# Mutating a helical minibinder against a DUF2513 protein

The target, a DUF2513 domain-containing protein from Macrococcus caseolyticus: MQLKPDCVRQLLLAIEEQLNFNELKTVTDLKLDDSFALDDYLYSTKKLNEAGFINAKKLHGDGEIFDYYIVDMTFEGHEYLETIRSPKAWNFAKEKAADLGSFSLKTLGTIAQGYIETYIKGLF

The starting binder, 93 residues long: QEEEEDLSDLFSKFYKKHKGRFRKMKSKGNEKLGKKFQRKVNRAYARLLIRYYKLKKSMGAEEREEAYEELEKEFEKILKKLEKEFEKEAKKQ

Predicted starting complex, target first:
């Protein structure tokens, strides 16, 4: 199953906005853009947890994952979100990732950060 | 942490206990309606577990047992309501 960058970004933004300190929420209880299926959000949650960007635990049975409860976003997750938060930086990163043929989260974050740095340099 | 793993274990126990009900409901309706019912049930139980998890931090072993039993009683009430809703929706088909 393909990891969808826009689904990842939407999920991180939703966690930041909707998960309060010392609160637990399931993925299904988040208000999420309906342009992605539940399986896209669950897969993104699995991969973000593996990457160390969030802490989540699966709710599962008979080899099926039904949901995750989200504990928090990690410091690394917050730092990553800051690089991709700006729509201008994000859209630029997606365009360049398409040219490169790589939509990895690391590639997108690197490009988005480079956009921000170039913009800042242009102010001086 | 160890506390989050306890919730996942409790959910798996809940699923094993109720999976026969999910199969029965799927046979009464269509696959889409059965998945909708299972999602509502899973969501309701997960919400109760989260509440229990927050409360148990201030409880001893006997209090935790009583709180878990109360959780199961509350869930059975919710489950009965959801089953009635599902059966009404299935009859409209």
């Amino acid at each position: 199953m393909q990891l969808k960058p826009d689904c990842v970004r939407q999920l991180l933004l939703a966690i930041e906005e909707q998960l309060n300190f010392n609160e637990l929420k399931t993925v299904t209880d988040l208000k999420l853009d309906d342009s992605f299926a539940l399986d896209d959000y669950l897969y993104s949650t699995k991969k973000l947890n593996e990457a160390g960007f969030i802490n989540a635990k699966k709710l599962h049975g008979d080899g099926e994952i039904f949901d995750y409860y989200i504990v928090d976003m990690t410091f690394e997750g917050h730092e990553y979100l800051e690089t991709i938060r700006s729509p201008k930086a994000w859209n630029f990163a997606k365009e360049k990732a398409a040219d490169l043929g790589s939509f990895s989260l690391k590639t997108l974050g690197t490009i988005a950060q480079g956009y921000i740095e170039t913009y800042i340099k242009g102010l001086f | 942490q160890e506390e989050e793993e306890d919730l996942s274990d409790l959910f798996s126990k809940f699923y094993k206990k109720h999976k026969g009900r999910f199969r029965k409901m799927k046979s009464k309706g269509n696959e889409k309606l059965g998945k909708k019912f299972q999602r509502k049930v899973n969501r309701a139980y997960a919400r109760l577990l989260i509440r229990y998890y927050k409360l148990k931090k201030s409880m001893g072993a006997e209090e935790r047992e009583e709180a878990y039993e109360e959780l199961e009683k509350e869930f059975e009430k919710i489950l009965k309501k959801l089953e009635k809703e599902f059966e009404k929706e299935a009859k409209k088909q």

The binder's first helix lies along the target's strands around L59, F66 and Y69, reaching loop residue D62. Its second helix faces the target's L24, D29 and L38. All structures and outcomes here come from prediction rather than measurement, and real binding may differ.

Each round mutates the working design, the best binder so far.

## Round 1: E4D/F11Y/A46K

Binder E4 contacts target K57, Y69 and V71, binder F11 rests on target L59 and F66, and binder A46 grazes target T26 and L59. Applied to the starting design, E4D/F11Y/A46K strongly disfavors predicted binding. No reliable pose emerges. A hydroxyl and a long lysine may both be awkward beside target L59.

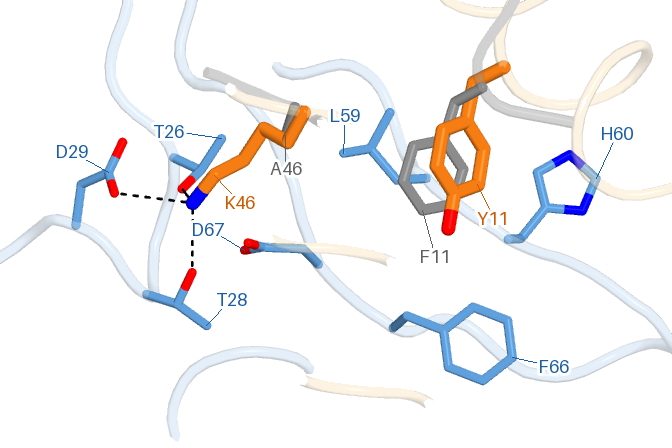
A46K and F11Y near target T26, L59 and F66, with old side chains gray, new ones orange and target residues blue. Here and below, any dashes link polar atoms that lie close in one sampled model; the text goes by what most predictions agree on, which may be fewer bonds.

## Round 2: E3R/Q38M/K54Q

These binder positions are peripheral: E3 brushes target Y69, Q38 target F66, and K54 target E23 and L24. Should the binder carry E3R/Q38M/K54Q, its affinity is expected to fall. Its R3 and M38 find no lasting partner, and Q54 only skims the target. Such faint contacts do not explain the loss.

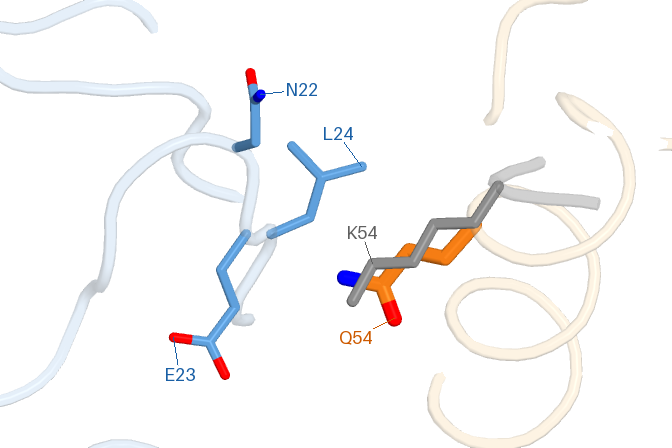
K54Q beside target N22, E23 and L24.

## Round 3: E4K/F11Y

Binder E4 hydrogen-bonds to target Y69 and lies against target K57, while binder F11 covers target L59 and F66. When E4K/F11Y is introduced, predicted binding declines sharply. The complex has no dependable arrangement. F11Y is shared with round 1, but a lysine beside target K57 could also be repelled.

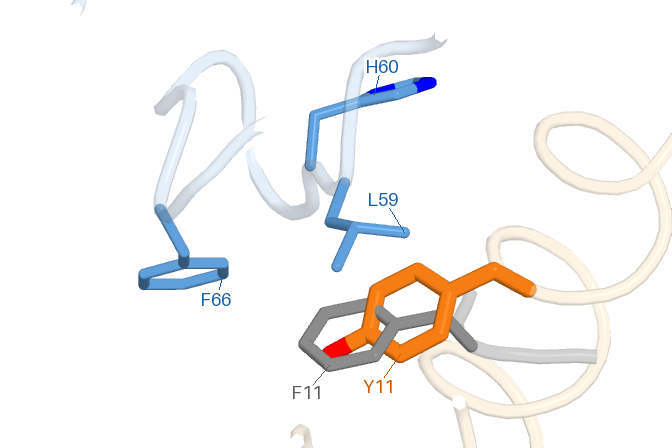
F11Y beside target L59, H60 and F66.

## Round 4: E5Q/R39N/R43N

Binder E5 grazes target Y69, binder R39 leans on target L38, and binder R43 forms a salt bridge with target D29. The E5Q/R39N/R43N variant is predicted to be a much weaker binder than the working design. Its placement becomes uncertain, perhaps because asparagine has neither arginine's reach nor its charge.

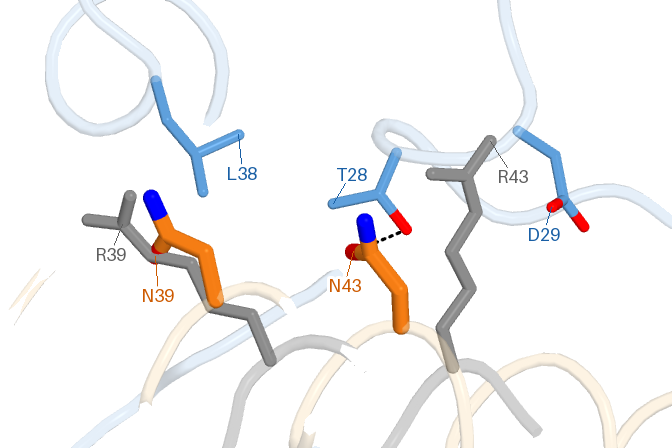
R43N and R39N near target T28, D29 and L38.

## Round 5: Y15L/A46I

Binder Y15 spans target G61, D62 and F66, and binder A46 sits lightly by target L59. The Y15L/A46I variant shows reduced binding in the prediction. Binder I46 now meets target L59, but L15 keeps only target F66, and binder Y53 leaves target L24. Leucine probably covers too little of the target's turn.

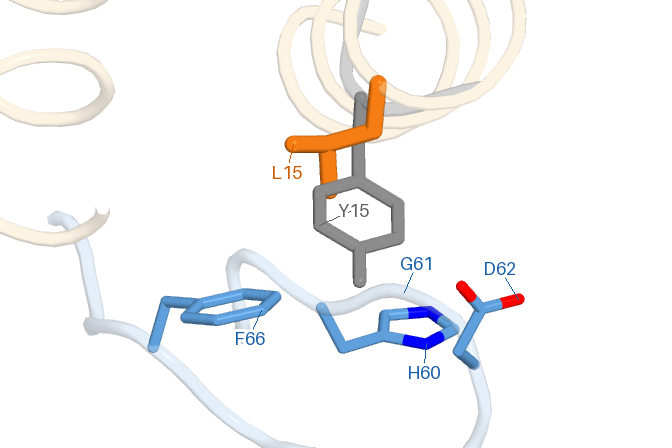
Y15L beside target G61, D62 and F66.

## Round 6: R43H/I50L

Binder R43 pairs with target D29, and binder I50 sits against target L24. R43H/I50L appears detrimental to modelled binding. Binder L50 retains its partner, but H43 offers only a hydrogen bond, and binder R47 also loses its salt bridge to target D29. New contacts with target K57 and Y69 apparently do not compensate.

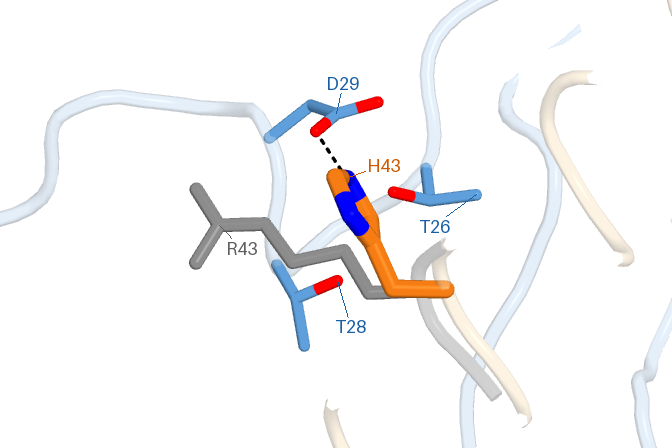
R43H near target T26, T28 and D29.

## Round 7: A46G/K54Q/I78Q

Binder A46 and K54 touch the target only lightly, and I78, in the third helix, has no persistent contact. Applied to the working design, A46G/K54Q/I78Q favors predicted binding, and all three mutations are carried forward.

Binder Q54 now nestles against target E23 and L24, hydrogen-bonding to the L24 backbone. Binder R39 reaches target E64 and F66, although binder R43 and R47 give up their salt bridges to target D29. Glycine may let the helix settle closer. K54Q was also in the weaker round 2 variant, so it cannot take the credit alone.

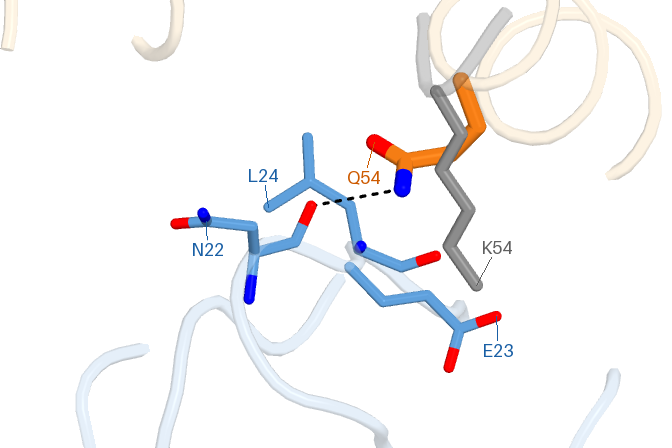
K54Q near target N22, E23 and L24, with the old binder laid onto the new pose.

## Round 8: E4D/Y15Q/R43E

Binder E4 hydrogen-bonds to target Y69, and binder Y15 to target D62. Binder R43 now lies against target T28, L38 and F66. Should the binder carry E4D/Y15Q/R43E, its predicted affinity drops steeply. No trustworthy pose remains. Losing a ring and placing a carboxylate near the target's aspartates are both plausible causes.

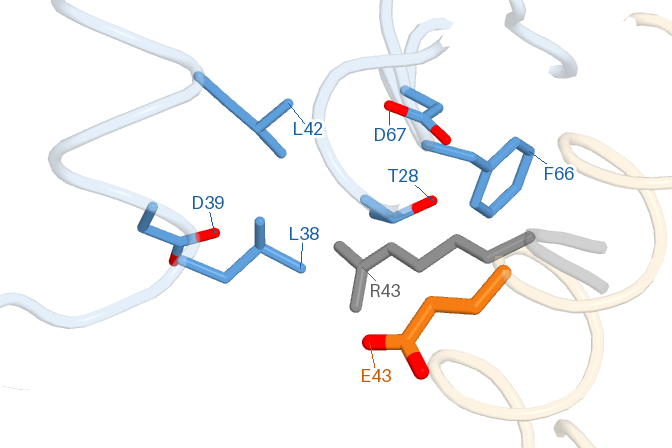
R43E, laid onto the earlier pose, near target T28, L38, D39, F66 and D67.

## Round 9: K19R/K57N

Binder K19 pairs with target D62, and the binder's K57 hydrogen-bonds to the backbone of target N22. When K19R/K57N is introduced, modelled binding declines. Binder R19 keeps the salt bridge, but N57, probably too short, loses touch with the target. Neighboring contacts also shift, so the cause is uncertain.

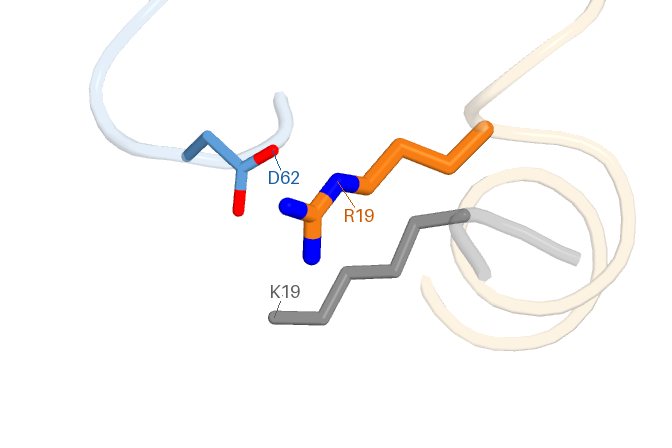
K19R beside target D62.

## Round 10: I50Y/R51K

Binder I50 fits among target L24, T26 and Y69, and binder R51 forms a salt bridge with target D29. The I50Y/R51K variant is computed to bind far more weakly than the working design. It cannot be placed reliably. Tyrosine may crowd the space that isoleucine fills, though the lysine could contribute.

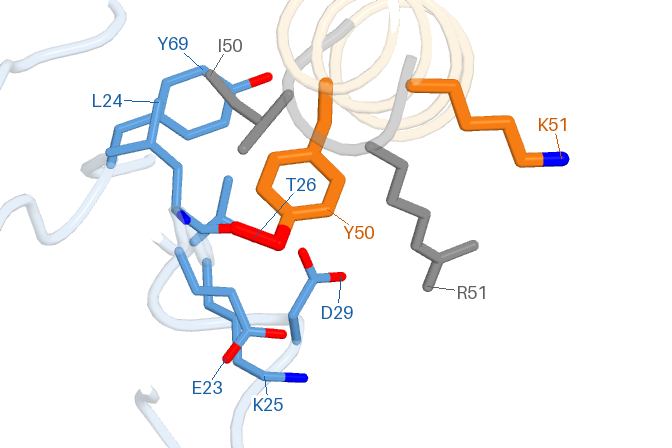
I50Y and R51K near target L24, T26, D29 and Y69.

## Round 11: R47N/Q54F

Binder R47 runs along target T26, T28 and D29, and binder Q54 hydrogen-bonds to the backbone of target L24. The R47N/Q54F variant shows greatly reduced predicted binding. The pose shifts, leaving binder N47 hydrogen-bonded to target D29 and F54 against target L24. Phenylalanine cannot replace glutamine's hydrogen bond, and asparagine covers less surface; both may matter.

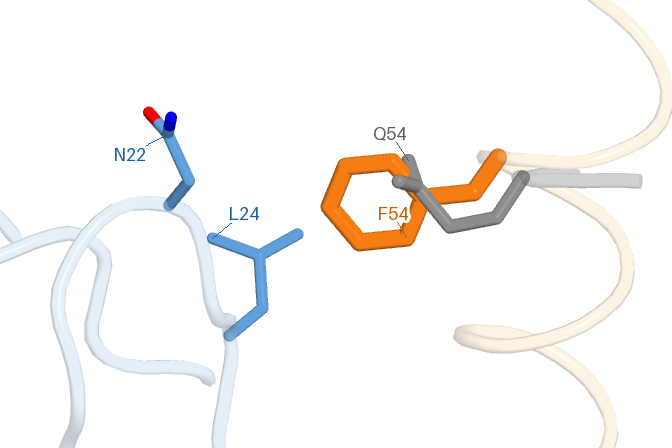
Q54F near target N22 and L24, with the old binder laid onto the new pose.

## Round 12: Y15F/I50K/K57P

The binder's Y15 hydroxyl can bond to target D62, its I50 adjoins target L24, and its K57 reaches target N22. Y15F/I50K/K57P appears severely detrimental to predicted binding. No convincing complex forms. A lost hydroxyl, a charge in a greasy contact and a proline in a helix could each be responsible.

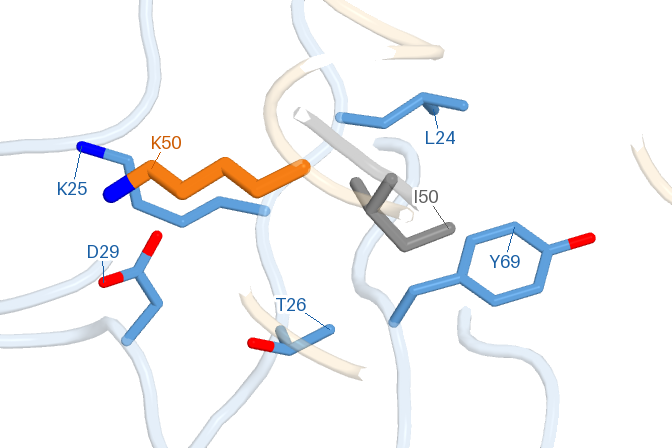
I50K, laid onto the earlier pose, near target L24, T26 and Y69.

## Round 13: F14L/F22I

Binder F14 and F22, both in the first helix, make no sustained contact with the target. Applied to the working design, F14L/F22I favors modelled binding, and both mutations are kept.

Neither new side chain engages the target. Elsewhere, binder R23 gains a salt bridge to target D62, binder Q38 meets target F66, and binder R39 trades target E64 and F66 for L38. The effect seems indirect, perhaps through how the binder's helices fit together.

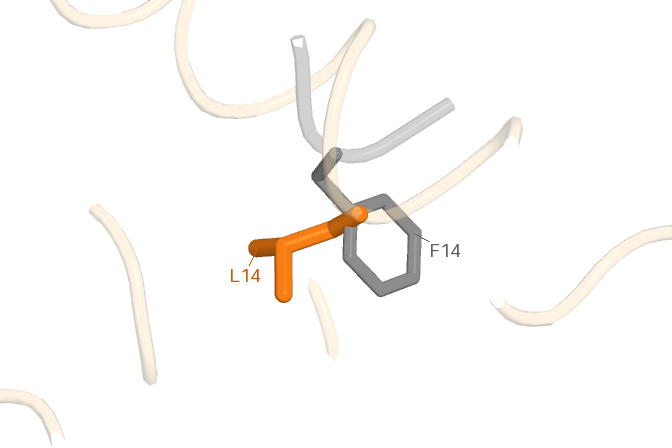
F14L, with no target residue close enough to draw.

## Round 14: Y15S/N42T

Binder Y15 covers the target's G61–D62 turn, while binder N42 touches target F66 and hydrogen-bonds to its backbone. Should the binder carry Y15S/N42T, its affinity is expected to fall a long way. The pose becomes unreliable, possibly because the smaller side chains leave target F66 poorly held.

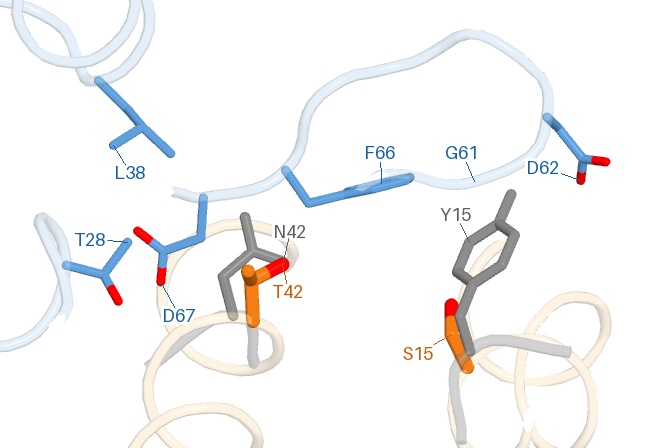
N42T and Y15S, laid onto the earlier pose, near target G61, D62 and F66.

## Round 15: I50V/Y53V

Binder I50 and Y53 both press against target L24. When I50V/Y53V is introduced, predicted binding declines heavily. No well-defined pose survives. Valines probably bury too little of that leucine, and they suit a helix poorly.

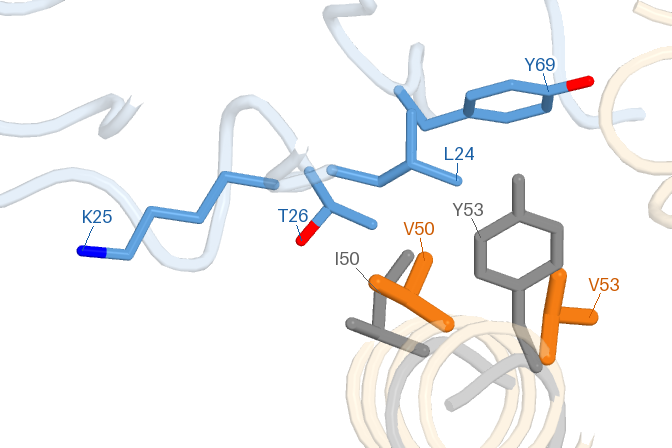
I50V and Y53V near target L24, T26 and Y69.

## Round 16: E4N/N42A

Binder E4 holds target Y69, and binder N42 bonds to the backbone of target F66. The E4N/N42A variant is modelled as a far weaker binder than the working design. Binder N4 disengages, and A42 touches target F66 without the hydrogen bond. These losses seem to outweigh new salt bridges to target D29 and D39.

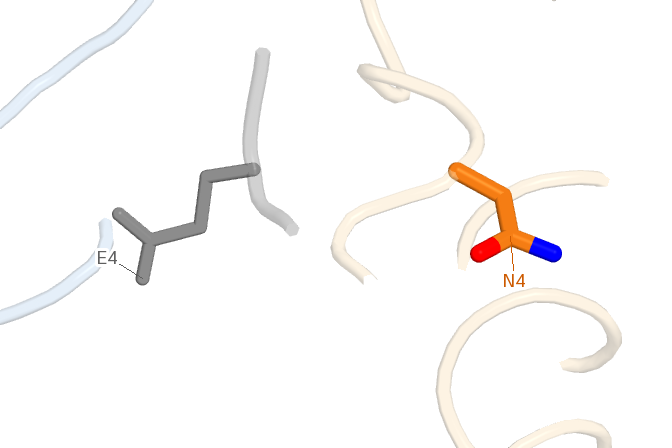
E4N, with the old binder laid onto the new pose and no target residue close enough to draw.

## Round 17: F11V/G46L/I50M

Binder F11 lies across target L59, H60 and F66, binder G46 skims target T26, and binder I50 contacts target L24. The F11V/G46L/I50M variant shows much poorer predicted binding. Its position is left unresolved. Valine may leave a gap, while leucine adds bulk where there seems little room.

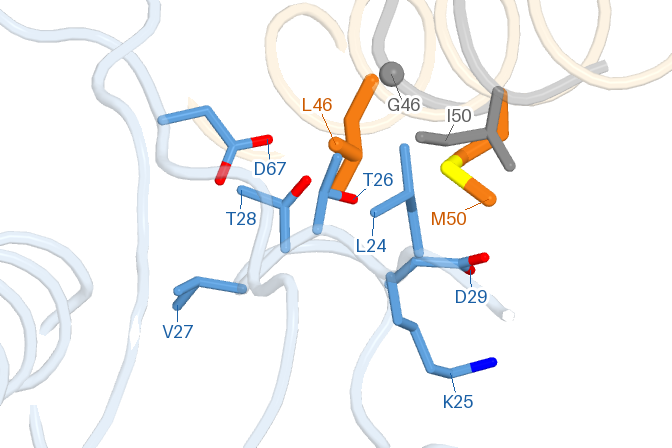
I50M and G46L, laid onto the earlier pose, near target L24, T26 and D29.

## What this target wants

The best design comes from round 13 and carries F14L/F22I/A46G/K54Q/I78Q. It is predicted to bind far better than the start, with a well-defined interface.

Its sequence: QEEEEDLSDLFSKLYKKHKGRIRKMKSKGNEKLGKKFQRKVNRAYGRLLIRYYQLKKSMGAEEREEAYEELEKEFEKQLKKLEKEFEKEAKKQ

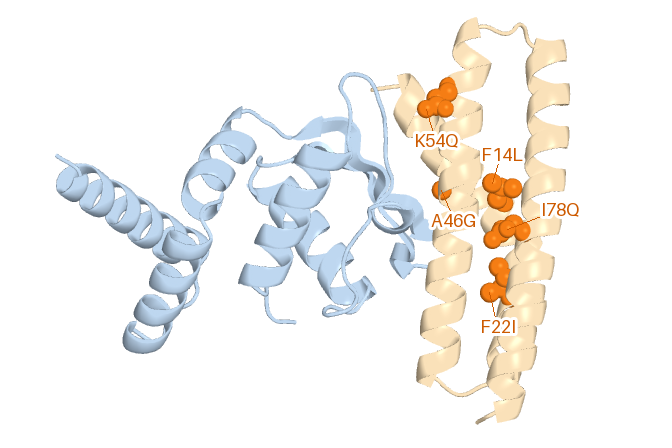
The whole final complex, with the target pale blue, the binder pale orange and side chains that differ from the start as orange spheres.

Every round combined mutations, so preferences at single positions are inferences. On the binder's first helix, the predictions favor glutamate at 4 beside target Y69, phenylalanine at 11 over target L59 and F66, and tyrosine at 15, whose ring and hydroxyl suit the target's G61–D62 turn. Basic residues at 19 and 23 complement target D62, and aliphatic residues at 14 and 22 appear to help indirectly.

On the binder's second helix, they favor asparagine at 42 for the backbone of target F66, and arginines at 39, 43 and 47 along target L38, T28 and D29. Binder position 46 seems best kept tiny, with I50 and Y53 covering target L24 and glutamine at 54.

The predictions argue against shrinking the binder's contacting aromatics or arginines, adding bulk at 46, replacing I50 even conservatively, or bringing negative charge toward the target's aspartates. Extra salt bridges do not appear to make up for lost packing and backbone hydrogen bonds.